Nanobody substitutions against a helical face of a bacterial DNA methyltransferase

The surface that the nanobody covers lies mainly along a helix near the C-terminal end of the target, a bacterial DNA methyltransferase or possibly one domain of it. Exposed hydrophobic side chains sit there among lysines and acidic residues, beside a neighbouring strand. All structures here are computed, so every effect on binding is a prediction and not a measurement.

Target sequence: MNIKNPRLTLDQRRELRRNQTKAEEILWKEVRARKLGVKFRRQYGIGPYILDFYAPSIKLAIEVDGRIHLKKEVQIKDRNRDAFLNRNEIHVLRIENEEIENELDKVLSKIKIELKLLDSK

Starting nanobody: EVQLVESGGGLVQPGGSLTLSCAASGSLSRFNLVAWYRQAPGKKRELVAGIVGEDYLTYMDSVKGRFTISRDNAKNSVYLQMNSLRAEDTAVYYCAADLDEDRGDEEYWGQGTLVTVSS

Folding the sequences together gives this model.
């Protein structure tokens, strides 16, 4: 099944990119332009959902918790979202805003080790 | 300077269990990352399991649910509990530790302990 960029989420992606949080911008500067060896996209639409950061080549999603907690509608759908991502073999690394702002080196270490594990497949 | 020394390897039957230990000669709490790697004959060394900081644990897919990594900073030790062992788990297992990346720092490796899973 092709699950990338459904038409219904395109307008949602554009809005979310305009409202990107400070923590997401900090992390984006570290993962963009293949700085960690793989290409990440931000605000990536997949099925009915939008992922904060996603690397299609290895199916790794990075979710910044602050944005998830701010959206009541997304919280109600958390179980369905997790089931969808799991069915599609998408690996999810969840990171809090505070970790990005205060412990960026640890956050990058988490991402790098997950990349090493996924790349060995 | 820190030395890592692995122990607990040996010969075990399929379905069996082993606990690997890694003793550090210095303070283990200095390391942002501690991990177990393994290398089977003729194969590349591969990451098996890792701990980032105190509480972020991750595993290669083939060992999830069978292996458990842990650290005890008070004892300066890292452990790998291996259950439901398979022939494919036969390898030399290495303990590794790495300092915070922002310091541009050193990797530390043990000499390895052999695990053989055979009937």

Numbering is sequential along each chain and follows no antibody scheme. Initially, binder L33 and L47 rest against target I113, while V52, Y56 and T58 of CDR2 follow the helix from target K106 to L117. Each step alters the best design so far, called the template, and is compared with it.

The first step, Y56->Q, ranks worse. The tyrosine lies against target L93 and K110 and hydrogen-bonds to E114, whereas the glutamine variant cannot be placed reliably. Glutamine can also form hydrogen bonds, so the likelier loss is the broad aromatic ring. The starting design remains the template.

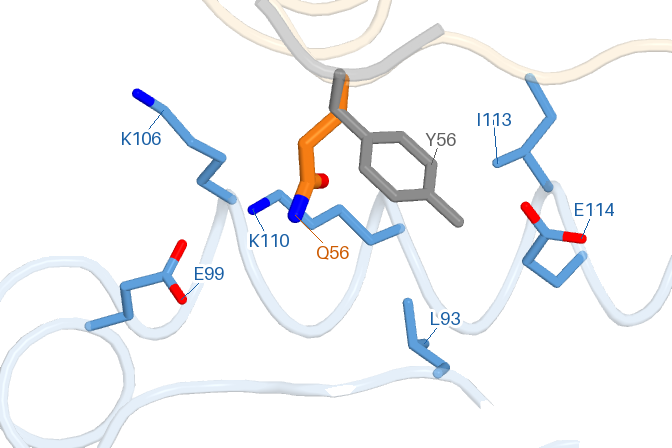
Y56->Q laid onto the template's pose near target L93, K110 and E114, with the old side chain gray, the new one orange and target residues blue. Throughout, dashed lines are the polar contacts of just the one model drawn; some don't hold up in repeat predictions, and the text doesn't count them.

In CDR3, D100->F is predicted to boost binding. The aspartate sits close to target D105, another negative charge, and phenylalanine packs against that same residue instead. Trading repulsion for packing plausibly explains the gain, although binder T58 loses touch with target L117. This variant becomes the template.

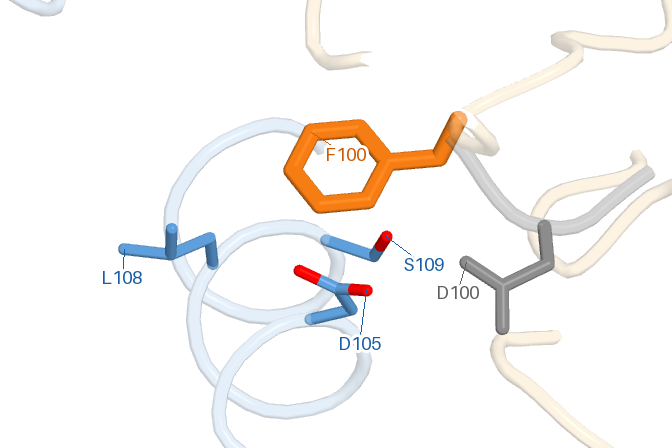
D100->F with target D105, L108 and S109.

Together, E101->S and D102->S rank better and are carried forward. Neither CDR3 position holds a steady target contact before or after, and hydrogen bonds from binder N32 to target S109 and binder T58 to target E114 disappear. The contacts therefore do not explain the gain. Less negative charge near target D105 may help, as may a change in loop shape.

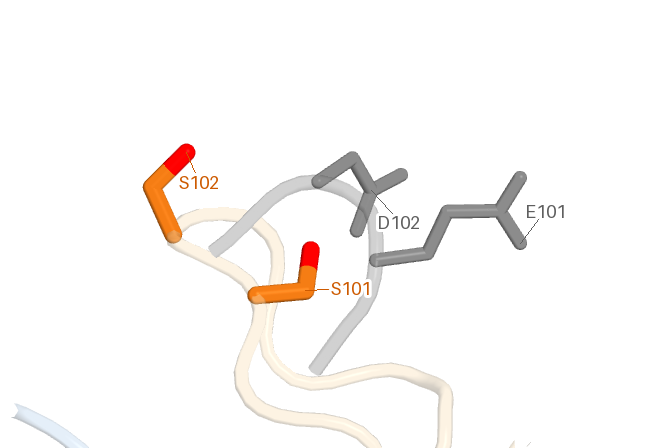
E101->S and D102->S, with the old binder laid onto the new pose and no target residue near enough to draw.

With G50->L in CDR2, predicted affinity is far lower. Glycine only grazes target I113, and the leucine variant has no dependable placement. A branched side chain probably crowds a spot where the helix approaches the nanobody backbone. Glycine stays.

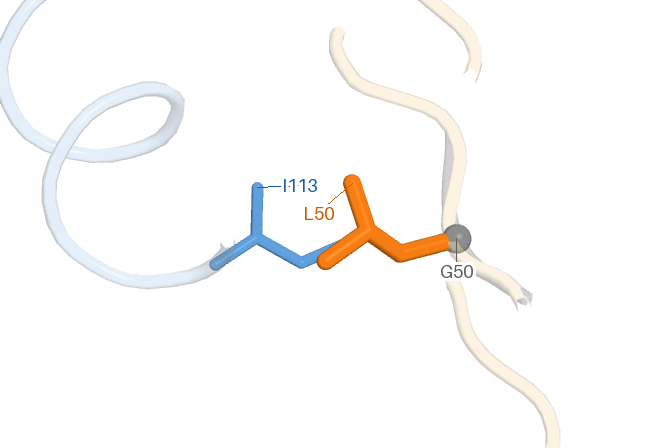
G50->L laid onto the template's pose beside target I113.

The neighbouring substitution I51->V ranks about the same. Either side chain only brushes target I113, so removing one carbon changes little there. Binder T58 regains target L117 and binder D98 forms a salt bridge with target K116, without evident benefit. The template is unchanged.

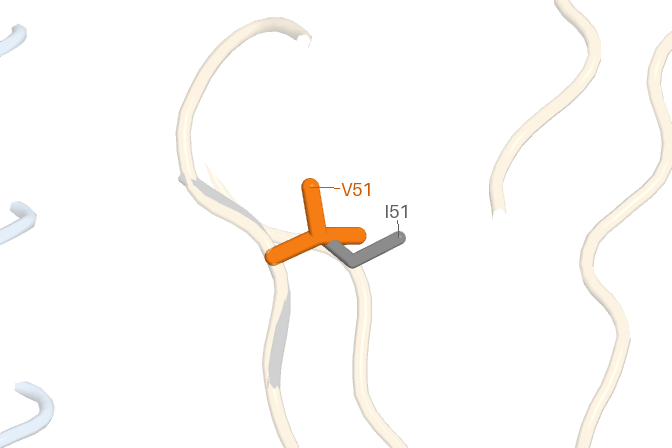
I51->V, with no target residue close enough to draw.

Combining F100->W with E107->D leaves predicted affinity essentially level. In the template, F100 now lies against target L36, L108 and K112, while tryptophan merely skims target D105 and S109. The shorter acid at binder position 107 loses the salt bridge to target K116. Restored contacts from binder N32 and T58 may compensate, and neither substitution is kept.

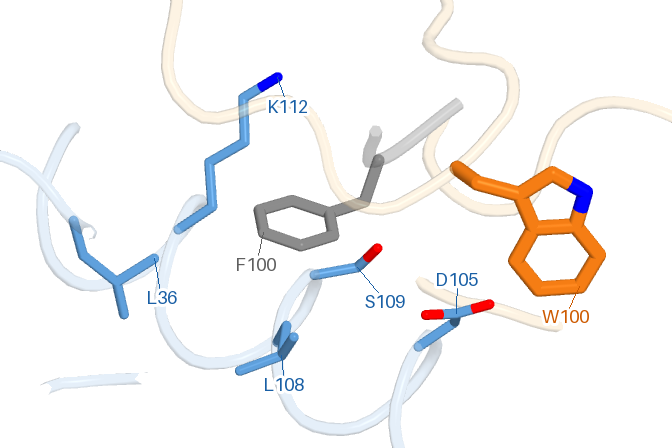
F100->W in the double variant, with target L36, D105, L108, S109 and K112.

On its own, F100->W is also on a par with the template. This time tryptophan covers target L36, L108 and K112, as phenylalanine does, and adds S109. The patch appears to accept either aromatic ring without rewarding the larger one, and F100 remains.

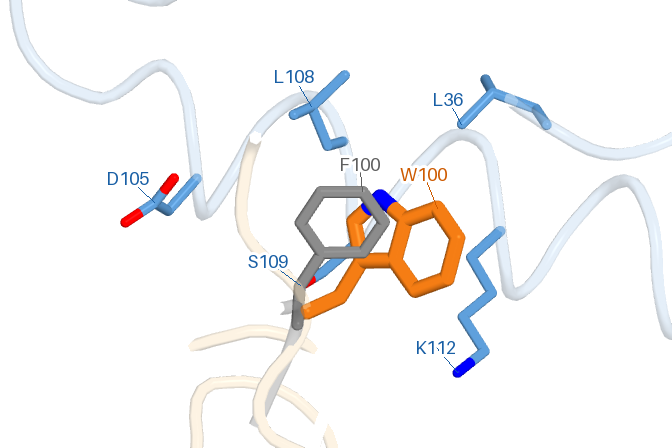
F100->W alone, with target L36, D105, L108, S109 and K112.

The pair L33->G and G53->L is inferior by the score and is dropped. Position 33 gives up its packing against target S109 and I113, while the new leucine reaches target K106, which glycine scarcely met. Binder V52, D98 and F100 also lose contact with target K110, K112 and L108, respectively. Moving a glycine from one loop to another may alter both, but the effects cannot be separated here.

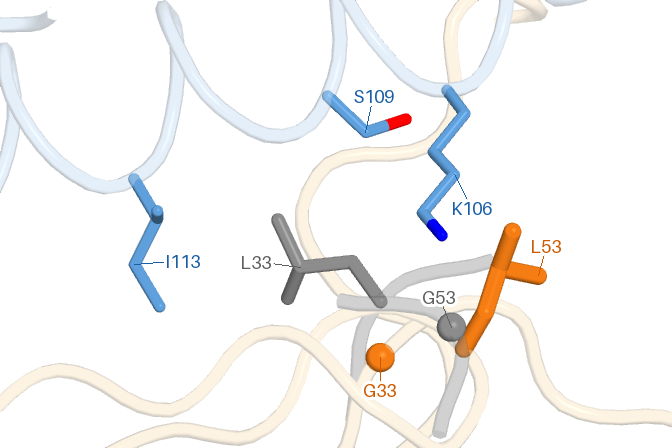
L33->G and G53->L with target K106, S109 and I113.

When I51->V is joined by V52->W, the design ranks far worse and is set aside. V52 normally nestles among target K106, S109 and K110, and the variant yields no trustworthy pose. Since I51->V alone is neutral, suspicion falls on tryptophan, which is probably too large to sit so close to the helix.

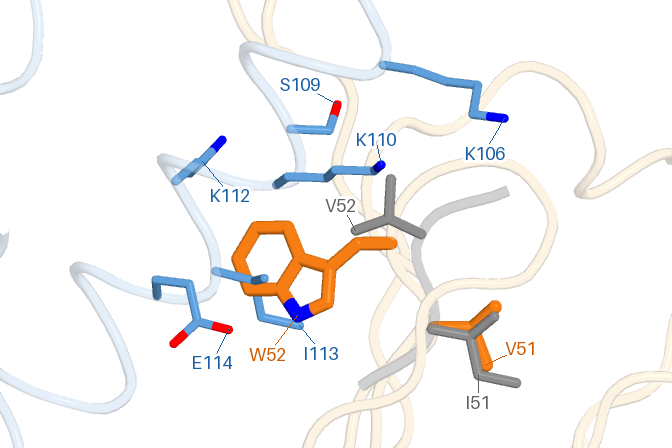
V52->W and I51->V laid onto the template's pose near target K106, S109, K110 and I113.

In CDR1, L33->A makes no appreciable difference to predicted binding. Alanine falls short of target S109 and I113, and binder D98 loses its salt bridge to target K112, but binder T58 recovers contacts with target E114 and L117. The leucine's packing thus seems dispensable, though the template retains it.

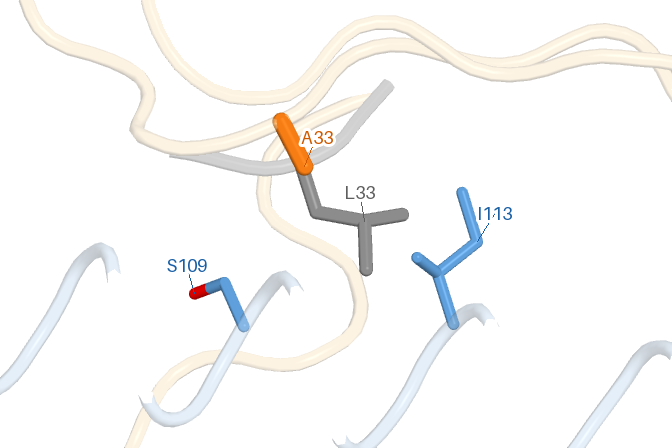
L33->A with target S109 and I113.

Making V52->W and Y56->N together is predicted to diminish binding sharply. Both original residues pack against target K110, and without them no convincing complex is modelled. Added bulk at 52 and the missing ring at 56 could each contribute. Neither is adopted.

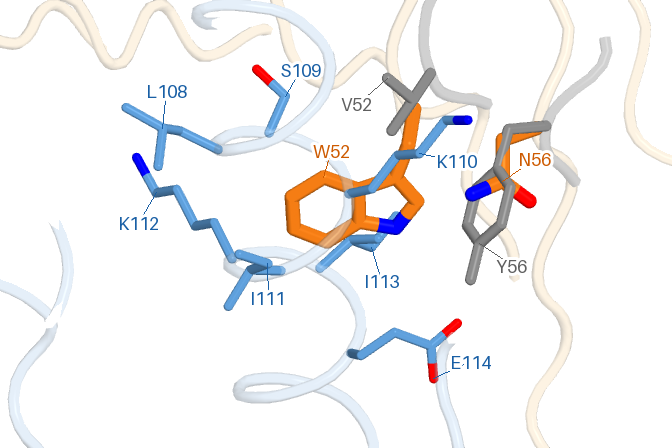
V52->W and Y56->N laid onto the template's pose near target S109, K110, I113 and E114.

The step carrying L33->T and Y59->P ranks far worse, so the template stands. L33 rests on target S109 and I113 and Y59 lightly meets target L117, but the variant's placement is too uncertain to show new contacts. Because position 33 tolerates alanine, proline is the likelier cause, perhaps by distorting the backbone beside T58, although it is not tested alone.

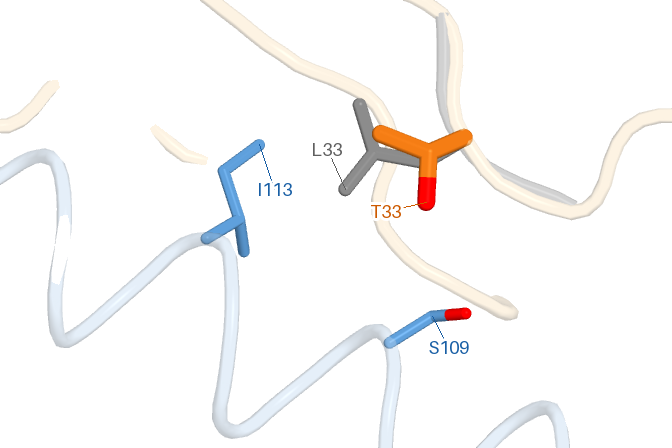
L33->T laid onto the template's pose beside target S109 and I113.

Predicted affinity is lower with N32->F. The asparagine makes glancing contact with target D105, K106 and S109, and phenylalanine packs against that D105, while binder T58 regains its hydrogen bond to target E114. These contacts do not account for the decline, though a hydrophobic ring may suit this polar edge poorly. N32 is retained.

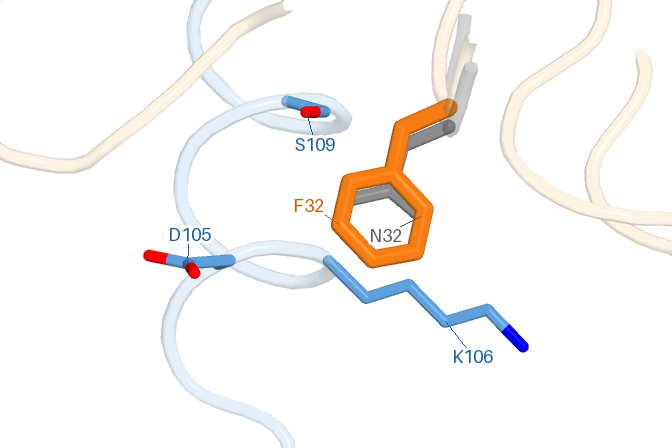
N32->F with target D105, K106 and S109.

In CDR2, T58->R is superior by the score and enters the template. Threonine packs only against target I113, whereas arginine stretches across I113, E114 and L117 and forms a salt bridge with E114. Its long aliphatic stem and positive tip appear well matched to a hydrophobic patch bordered by an acid. Binder Y56 also gains target I113, and binder S102 makes a backbone hydrogen bond to target D105.

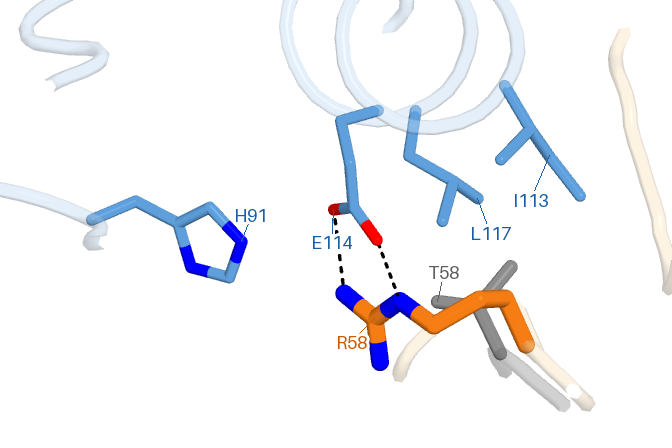
T58->R with target H91, I113, E114 and L117.

Against this template, Y56->T ranks far worse. Tyrosine spans target L93, K110 and I113 and hydrogen-bonds to E114, but threonine holds no lasting contact. The pose shifts, and binder V52 slips from target S109 and K110 onto I113. This suggests that the tyrosine, which is kept, helps set the nanobody's position along the helix.

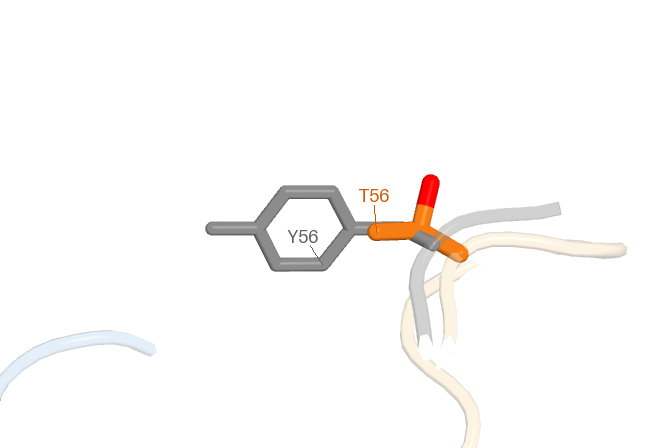
Y56->T, with the old binder laid onto the new pose and no target residue near enough to draw.

With V52->R and F100->H, predicted affinity is far lower and the template is unchanged. Valine's packing against target S109 and K110, and phenylalanine's against target L108 and K112, give way to an uncertain pose. Arginine may bring bulk and positive charge too near the target's lysines, and histidine is more polar than phenylalanine, so either could be responsible.

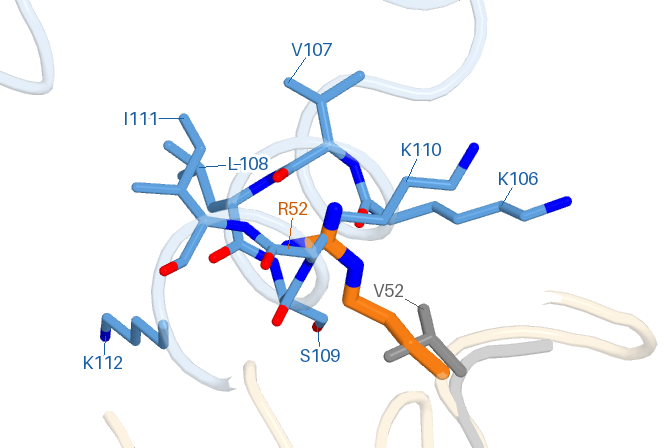
V52->R laid onto the template's pose near target K106, S109 and K110.

The substitution R58->N is predicted to diminish binding. Asparagine still meets target I113 and L117, but offers E114 a hydrogen bond in place of a salt bridge, and binder E107 loses its pairing with target K116. As threonine also ranks below arginine, charge and reach probably matter here. R58 stays.

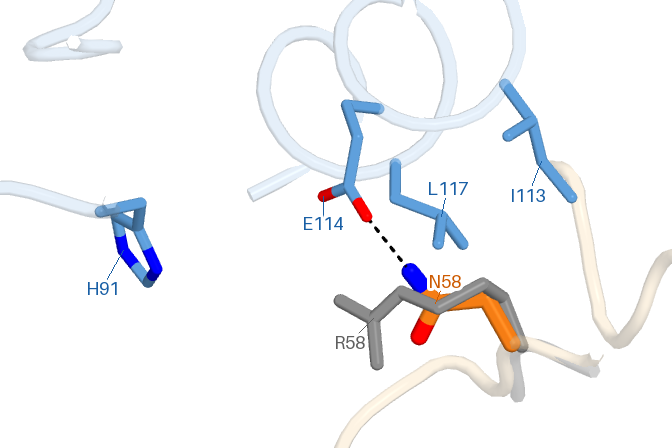
R58->N with target H91, I113, E114 and L117.

In the binder's CDR3, D105->S ranks about level and is not taken up. The aspartate's salt bridge to target K112 dwindles to a faint contact, and the bridge from binder E107 to target K116 also goes. Such ion pairs may add little where water competes for the charges.

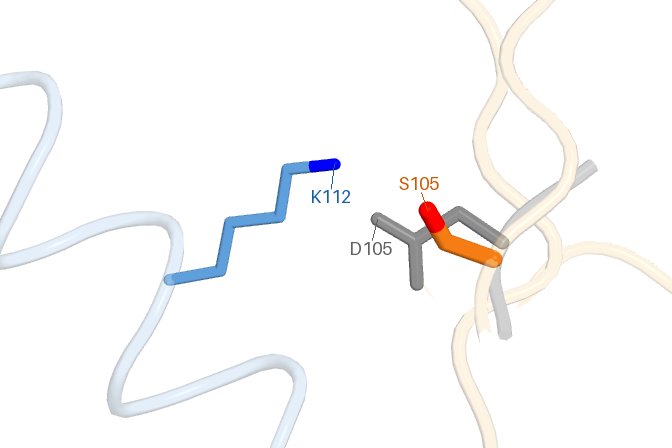
Binder D105->S with target K112.

The best design overall carries T58->R, D100->F, E101->S and D102->S. It ranks far better than the start, and its interface is predicted with moderate confidence.

Final nanobody: EVQLVESGGGLVQPGGSLTLSCAASGSLSRFNLVAWYRQAPGKKRELVAGIVGEDYLRYMDSVKGRFTISRDNAKNSVYLQMNSLRAEDTAVYYCAADLFSSRGDEEYWGQGTLVTVSS

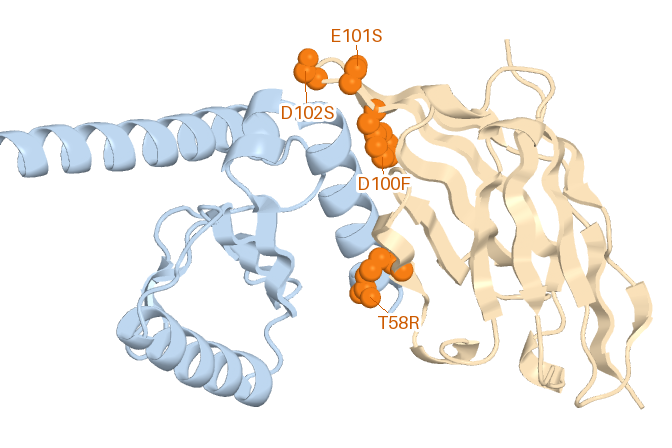
The whole final complex, with the target pale blue, the binder pale orange and side chains that differ from the start as orange spheres.

The predictions favor a binder that covers the hydrophobic parts of this helix while respecting the charges around them. CDR2 appears to carry much of the interface, with glycine at 50, a compact valine at 52 against target S109 and K110, tyrosine at 56 reaching from target L93 to E114, and arginine at 58 lying over target I113 and L117 and pairing with E114. In CDR3, they favor phenylalanine or tryptophan at 100 against target L108 and K112, and serines over acids at 101 and 102, tested only as a pair. Binder Y37, L47 and D61 add framework contacts but are never varied.

Binder positions 33, 51 and 105 tolerate alanine, valine and serine, respectively. The predictions disfavor leucine at 50, phenylalanine at 32, small polar residues at 56 and an acid at 100 facing target D105. On the less direct evidence of paired substitutions, they also argue against large side chains at binder position 52 and proline at 59.